The binder covered a patch formed by two helical stretches of its target, a GYD domain-containing protein from Trebonia sp. Much of this surface consisted of small or aliphatic side chains, interspersed with threonine and serine hydroxyls and the positive charges of a lysine and an arginine. The binder was a 73-residue minibinder made of two helices joined by a loop. All structures and outcomes described here were computed with a predictive model, not measured, and real binding may differ.

Target sequence: MSTYLYHLVQTPATLAKLIAAPEDRRQTIEPIYKAVGGSVLGFWYGVGGTDVYVLGDLPDDVVATALATRVTSSGAFSSVTTTKLLTVADMLTALGGSAATAAYRAPGEPA

Starting binder sequence: SELEEVEAKIHSVELQIKAAEKMFQRAERDEANEEDPEFTPKELEIIFEFAEEMMESLEAMYAALQEKKAALQ

Folding the sequences together gives this model.
Amino acid sequence: MSTYLYHLVQTPATLAKLIAAPEDRRQTIEPIYKAVGGSVLGFWYGVGGTDVYVLGDLPDDVVATALATRVTSSGAFSSVTTTKLLTVADMLTALGGSAATAAYRAPGEPA
Amino acid sequence: SELEEVEAKIHSVELQIKAAEKMFQRAERDEANEEDPEFTPKELEIIFEFAEEMMESLEAMYAALQEKKAALQ
């Protein structure tokens, strides 16, 4: 289980459809996340209305990629970006690993 | 190599197809579960449609990647 942020840019055609028939896209997405074993943590629009941000938990990178692929193939978005996020705990673990390597000596450094 | 990159993409698409199949199968099991359904009928409709379109897109990508692989061999 990992946390992913999707950043989606809606096409003008998609915006025109939503203006004509507004709908709650978060309600459409939540069952999809649940069906793959994930959950939606947040759903936002950027000010200006073209950008969509979806934060959620998904089982792994394969599932996250499969959702992004389907969304990209729909043609509703001119851009779909997936960012895999580290938790604070993940980052603390990574920083602990960096501290453990702080004593290494680069090749050619004096003893 | 270009061939190794295409083969890696084929493997990735195969795994994504399996994920879409699991999604579809989960919706099927929930539809048959009268005692404790997780999803409403409207939610199941959303899941089935999404999973079907997901599989269609991935199968098209799979076919295109297989053609590219054949052209590199």

One stretch of the target contributed T28, P31, I32, K34, A35 and V36. These were covered by M23 and R26 from the binder's first helix, F39 from its loop, and E43, I46 and I47 from its second helix. The other stretch ran from target V62 to S73 and met binder L15 and Q16 of the first helix and E53, M54, S57 and M61 of the second. Binder F50 reached both stretches.

Each step below applied one or two mutations to the baseline, meaning the best design found up to that point.

## Step 1: E43F

The mutation E43F, in the binder's second helix, made predicted affinity fall sharply. The original glutamate had rested against target P31, whereas the variant could not be placed on the target with confidence. Aromatic rings often stack well on proline, but a large, rigid ring may not have fitted this site as the flexible glutamate did. The starting design remained the baseline.

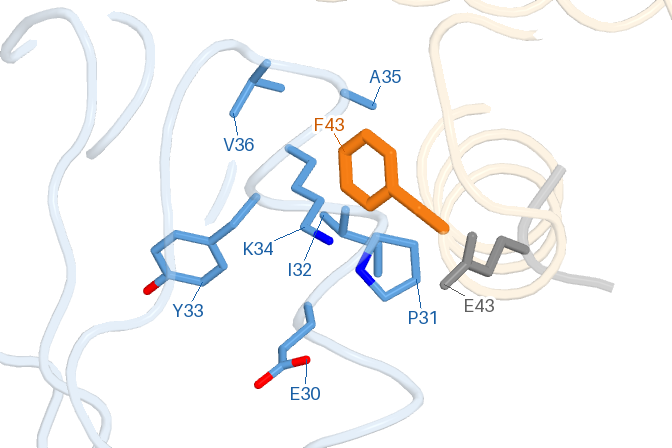
E43F, with the variant laid onto the earlier design's pose, showing the old side chain in gray, the new one in orange and target residues E30 to V36 in blue. Here and below, any dashes link polar atoms that lie close in one sampled model; the discussion ignores those that don't recur across predictions.

## Step 2: M54F

With M54F, farther along the second helix, the design underperformed the baseline in silico by a wide margin. The methionine had lain against target A66 and R70, and its replacement left no dependable model of the complex. Both side chains are hydrophobic, so the likely difficulty was shape: methionine can bend to follow a helix surface, while a phenyl ring needs a broad space. M54 was retained.

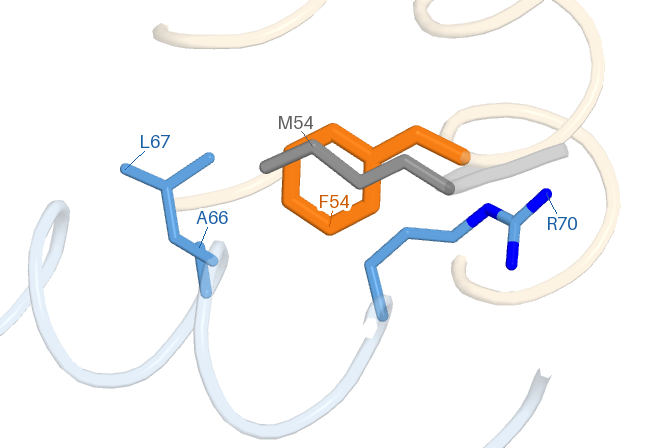
M54F beside target A66, L67 and R70.

## Step 3: S57G

Removing a second-helix side chain through S57G left predicted affinity about where it was. The serine had formed a hydrogen bond with target S73, and glycine made no lasting contact in its place. That bond was probably worth little, as is common for hydroxyl groups that can bond to water instead. The mutation was not carried forward.

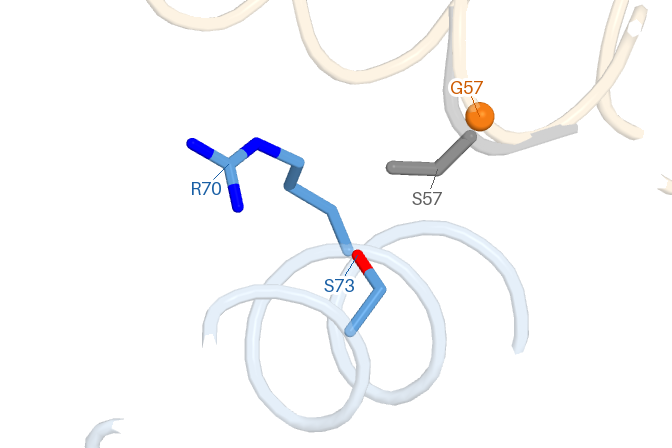
S57G near target R70 and S73.

## Step 4: S57D

At the same position, S57D outperformed the baseline in silico. The aspartate exchanged serine's hydrogen bond to target S73 for a salt bridge with target R70, which was already paired with binder E53. Elsewhere, binder I46 lost touch with target P31.

An arginine's guanidinium group can engage more than one carboxylate, and the added charge pairing plausibly outweighed what was lost. Together with the glycine result, this suggested that position 57 had more to gain from the target's arginine than from its serine. The S57D design became the baseline.

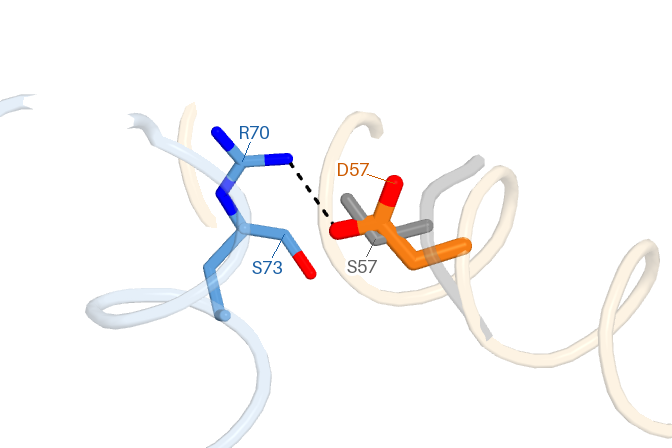
S57D with target R70 and S73.

## Step 5: L15K

L15K put a charged residue into the first helix and made no appreciable difference to predicted affinity. Leucine had leaned on target V62, and lysine did the same. The methylene groups of lysine can supply a hydrophobic contact while its amino group stays in water, which may explain the tolerance. The baseline kept L15.

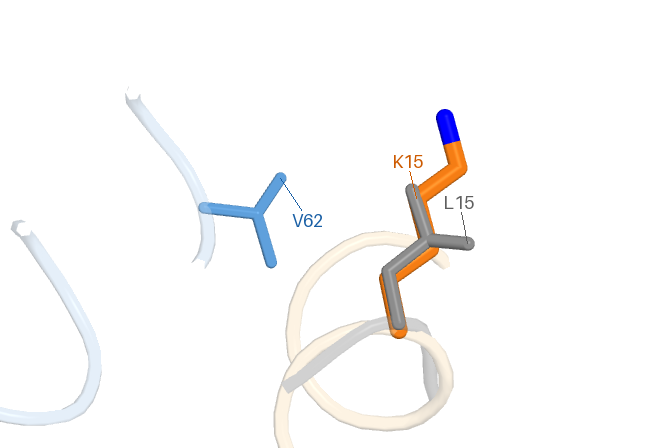
L15K next to target V62.

## Step 6: M54R

Predicted affinity dropped steeply with M54R. In place of a complex in which methionine met target A66 and R70, the prediction offered no reliable arrangement. An arginine here would have brought positive charge close to that of target R70. Charge could not explain the earlier phenylalanine result, however, so the simplest reading of both was that the site favored an uncharged, flexible side chain of moderate size. The mutation was discarded.

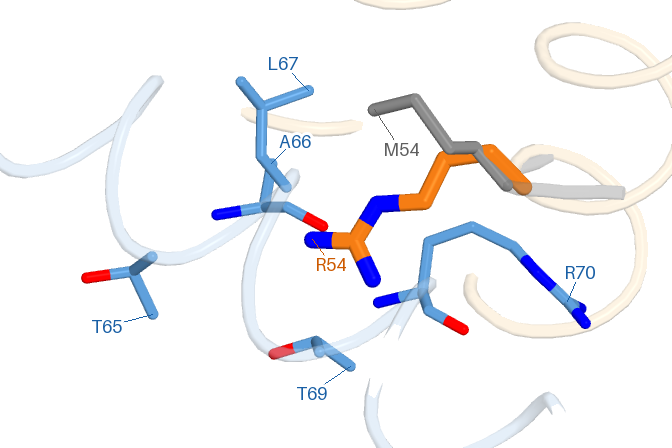
M54R, with the variant laid onto the earlier design's pose, among target T65, A66, L67, T69 and R70.

## Step 7: R26V

The first-helix mutation R26V performed on a par with the baseline in silico. Arginine had donated a hydrogen bond to the backbone of target K34 and touched target A35. Valine kept only the A35 contact, and in addition binder M23 parted from target I32 and binder F39 from target A35. These interactions appeared to be dispensable in this setting, perhaps because pinning down a long, mobile arginine costs about as much as its hydrogen bond returns. R26 stayed in the baseline.

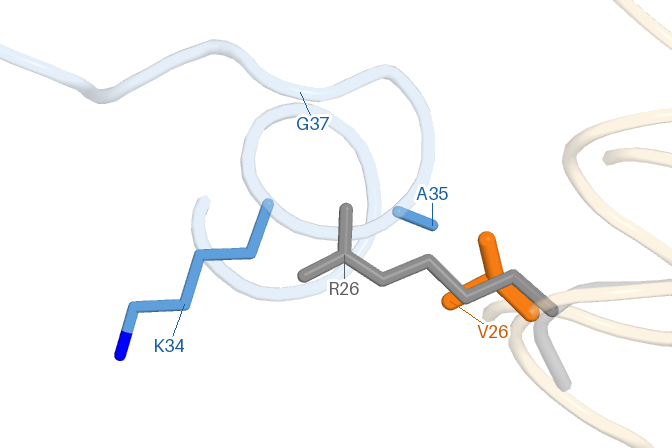
R26V near target K34, A35 and G37.

## Step 8: F50S

The variant carrying F50S, in the second helix, greatly underperformed in silico. In the baseline, the phenylalanine spanned the two target stretches, touching I32 on one and L67, R70 and V71 on the other. With serine, the binder's position on the target became uncertain. A small hydroxyl side chain could cover little of that nonpolar surface, so the ring had probably served as a central anchor. F50 was kept.

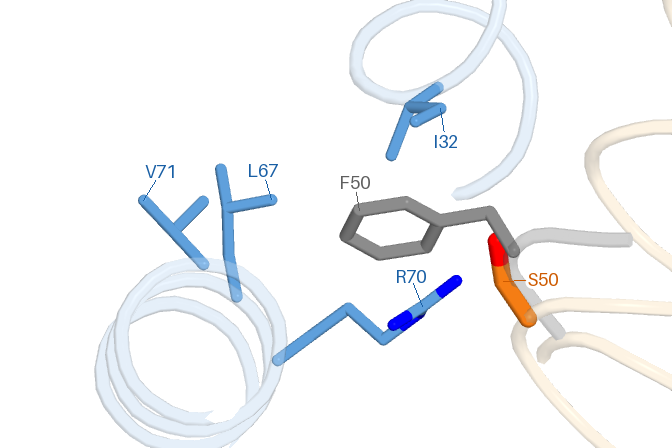
F50S amid target I32, L67, R70 and V71.

## Step 9: L15I and Q16V

Two adjacent first-helix mutations, L15I and Q16V, together caused a large fall in predicted affinity. In the baseline, L15 had contacted target V62 and Q16 had contacted target A66, but the double mutant yielded no trustworthy complex.

Isoleucine and valine both branch at the beta carbon, which puts bulk near the backbone and suits a helix less well than leucine or glutamine does. That may have disturbed this part of the binder, although the loss could not be assigned to either mutation alone. Neither was adopted.

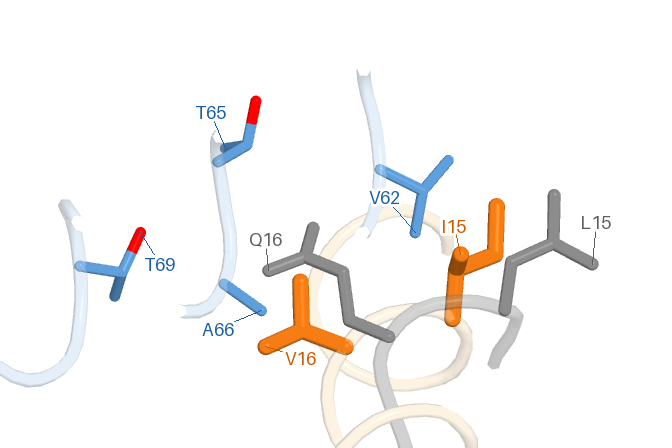
L15I and Q16V opposite target V62, T65, A66 and T69.

## Step 10: A19V

Predicted affinity rose with A19V, about a turn farther along the first helix. Alanine had only grazed target V63, whereas valine settled against both V63 and A66 of the target. Binder I46 also regained target P31 and binder D57 came against target S73, while binder M23 lost its contact with target I32.

The two extra methyl groups seemed to fill a gap above small hydrophobic target residues. Beta branching was evidently acceptable in this helix where the branches had a surface to meet. A19V joined S57D in the baseline.

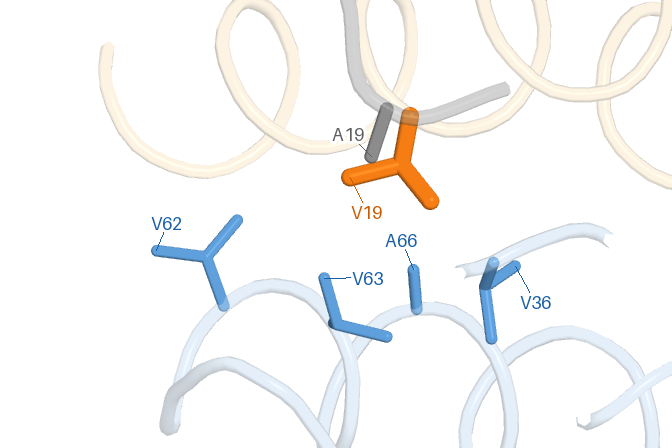
A19V facing target V36, V62, V63 and A66.

## Step 11: K22R

The conservative mutation K22R left the design level with the baseline in silico. Neither lysine nor arginine at this first-helix position held a persistent contact with the target. Since the charge was also preserved, the interface had little reason to respond, and K22 remained.

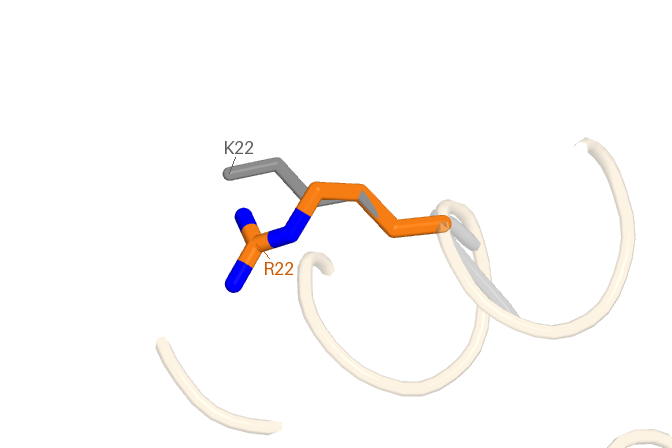
K22R, with no target residue close enough to be drawn.

## Step 12: I47Y

I47Y, in the second helix, sent predicted affinity far below that of the baseline. Isoleucine had fitted against target P31 and A35, and with tyrosine the prediction no longer settled on a credible binding position. Those two target residues have compact side chains, which allow a partner helix to approach closely. The longer aromatic side chain probably could not be accommodated at that spacing, and the mutation was dropped.

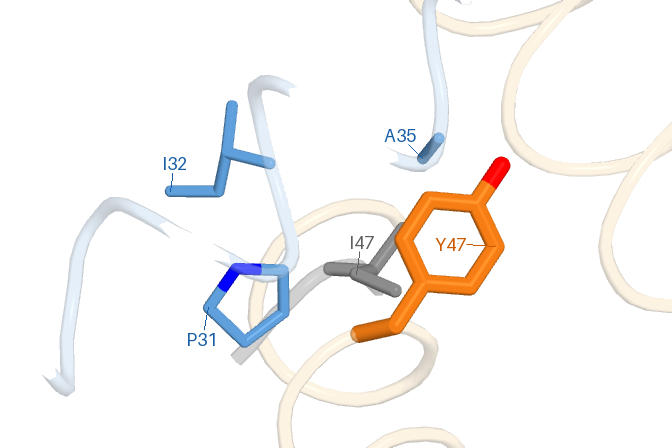
I47Y beside target P31, I32 and A35.

## Step 13: H11V

After H11V, earlier in the first helix, predicted affinity was essentially unchanged. Histidine had made no consistent contact with the target, and valine made none either. The contrast with step 10 suggested that a new valine helped only where a target surface lay within its short reach. The baseline retained H11.

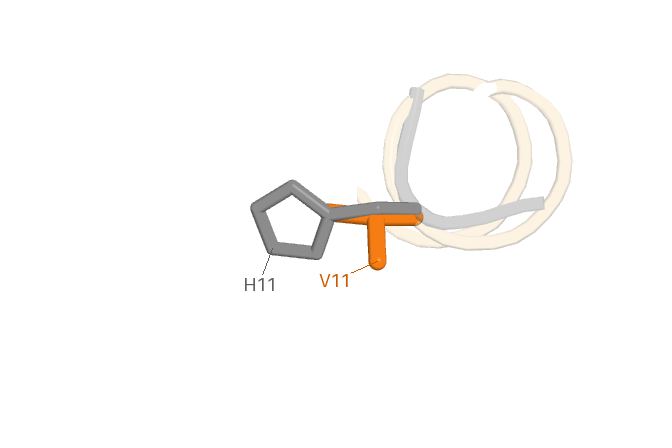
H11V, with no target residue near enough to appear.

## Step 14: F39M

The loop mutation F39M underperformed heavily in silico. Phenylalanine had covered target P31, K34 and A35, but methionine reached only K34. Binder I46 also lost target P31, and a new hydrogen bond between binder D57 and target S73 did not make up the difference.

A broad, rigid ring could presumably lie across a turn of the target helix in a way that a thin chain could not. The reverse exchange had been costly at position 54, so phenylalanine and methionine were not interchangeable at either site. F39 was kept.

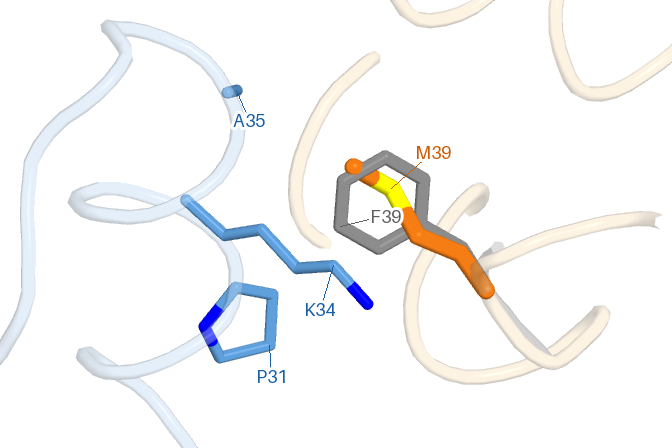
F39M alongside target P31, K34 and A35.

## Step 15: I17Y and E31R

Made together in the binder's first helix, I17Y and E31R outperformed the baseline in silico. Neither position was in sustained contact with the target before or after. The one change seen at the interface was that binder M23 recovered its contact with target I32.

The contacts did not clearly explain the gain. An indirect effect on the binder's helices was possible, and neither mutation could be credited separately. Both entered the baseline alongside A19V and S57D.

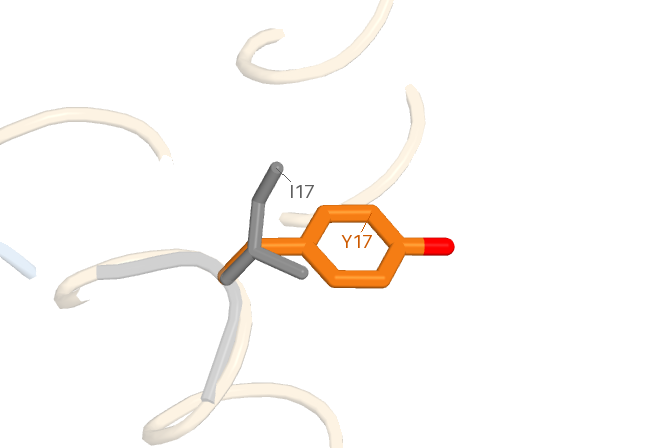
I17Y, with no target residue close enough to be shown.

## Step 16: Q16M and E43R

Combining Q16M in the first helix with E43R in the second lowered predicted affinity severely. Methionine lay against target T65, A66 and T69 but lacked glutamine's hydrogen bond to T69. Arginine kept the contact with target P31 and added a hydrogen bond to target Q27 and a salt bridge with target E30, while also approaching the like charge of target K34.

Elsewhere, binder D57 gained a hydrogen bond to target S73, but binder R26 lost its bond to the target K34 backbone, binder F39 left target A35, and binder M61 left target T69. Charge repulsion, the missing glutamine bond or a wider shift in fit could each have contributed. New polar contacts thus did not ensure a better prediction, and both mutations were discarded.

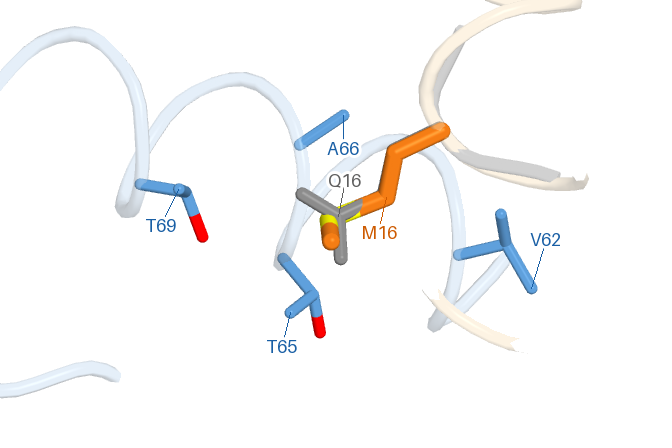
Q16M near target V62, T65, A66 and T69.

## Step 17: E53I

With E53I in the second helix, predicted affinity fell. Isoleucine still touched target R70 but could not reproduce the glutamate's salt bridge. Binder M23 lost target I32, and binder D57 traded its packing against target S73 for a hydrogen bond. Because contact with the arginine survived, the missing negative charge was the likeliest cause, in agreement with the gain from aspartate in step 4. E53 was retained.

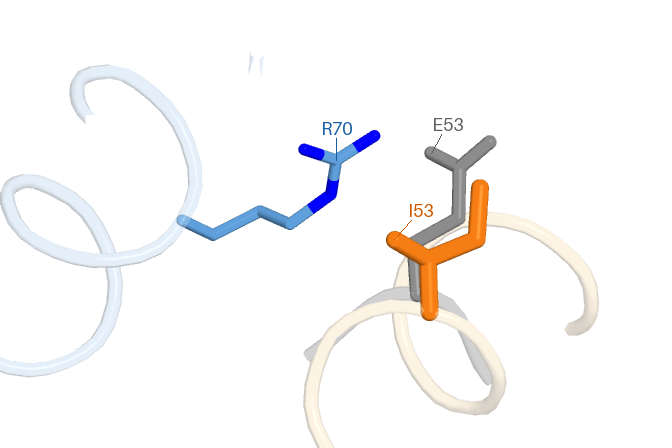
E53I next to target R70.

## Step 18: E38D

Shortening an acidic loop residue through E38D gave a design that roughly matched the baseline in silico. Glutamate had only brushed target K34, and aspartate made fuller contact with it, though without a salt bridge. Touching a flexible lysine at the rim of the site apparently added little, and the mutation was not taken up.

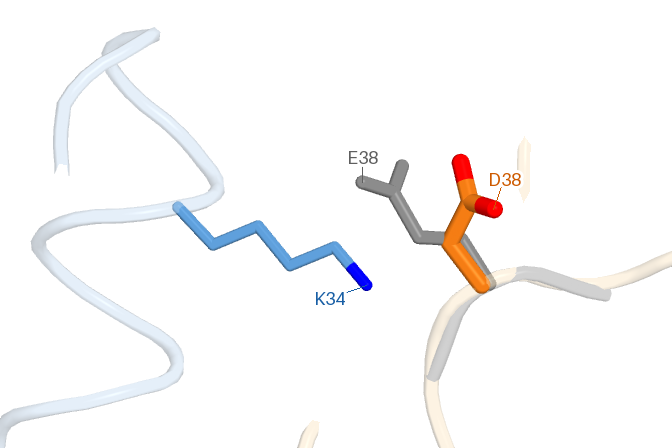
E38D beside target K34.

## Step 19: R31E and E49K

R31E restored the original glutamate in the binder's first helix while E49K reversed a charge in its second, and predicted affinity held steady. Neither position engaged the target in either form. The result hinted that binder R31 had not been essential to the gain in step 15, but E49K might have offset its removal, so the contribution of I17Y remained unproven. The baseline was left as it stood.

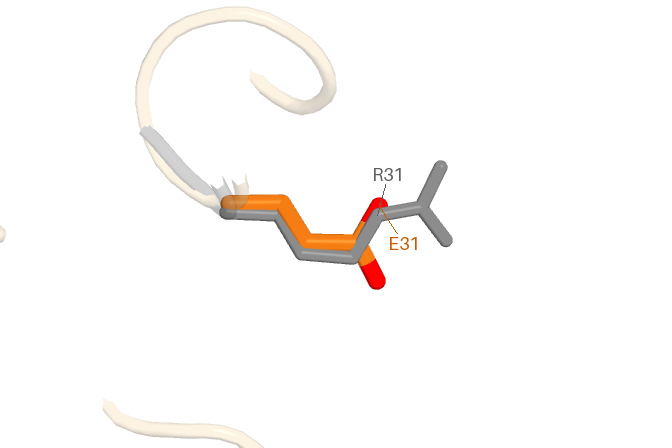
R31E, with no target residue within drawing range.

## The final design

The best design overall was the one from step 15, which carried I17Y, A19V, E31R and S57D. It far outperformed the starting binder in silico, and its interface was predicted with confidence.

Final binder sequence: SELEEVEAKIHSVELQYKVAEKMFQRAERDRANEEDPEFTPKELEIIFEFAEEMMEDLEAMYAALQEKKAALQ

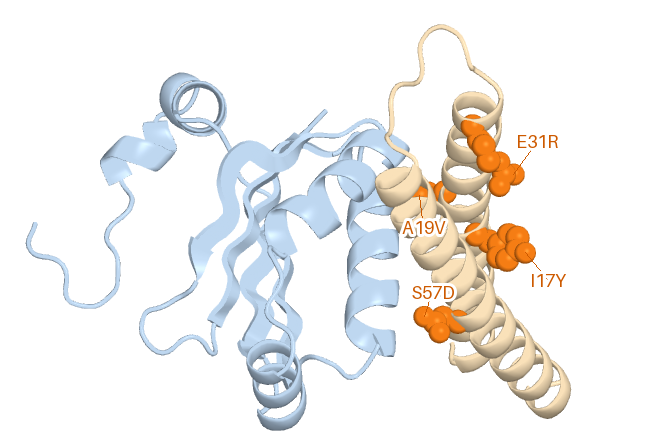
The whole final complex, with the target in pale blue, the binder in pale orange and the side chains that differ from the start as orange spheres.

Against this target, the predictions favored a closely fitted hydrophobic center. On the binder, this meant an aromatic ring at position 50 reaching both target helices, another at loop position 39 over target P31, K34 and A35, a compact isoleucine at 47, a flexible methionine at 54, and valine in preference to alanine at 19, against target V63 and A66. Binder M23, I46 and M61 extended this surface but were never varied. Beside the center, the predictions favored acidic side chains at binder positions 53 and 57, both paired with target R70.

Binder positions 11, 22, 26 and 38 tolerated the mutations tried, as position 15 did lysine. Keeping binder Q16 and E43 was the safer choice, since every variant that altered either fared much worse, although Q16 was never changed alone. The changes to avoid, by these predictions, were aromatic bulk at binder positions 43, 47 or 54, a positive charge at 54, removal of the ring at 39 or 50, and loss of the negative charge facing target R70.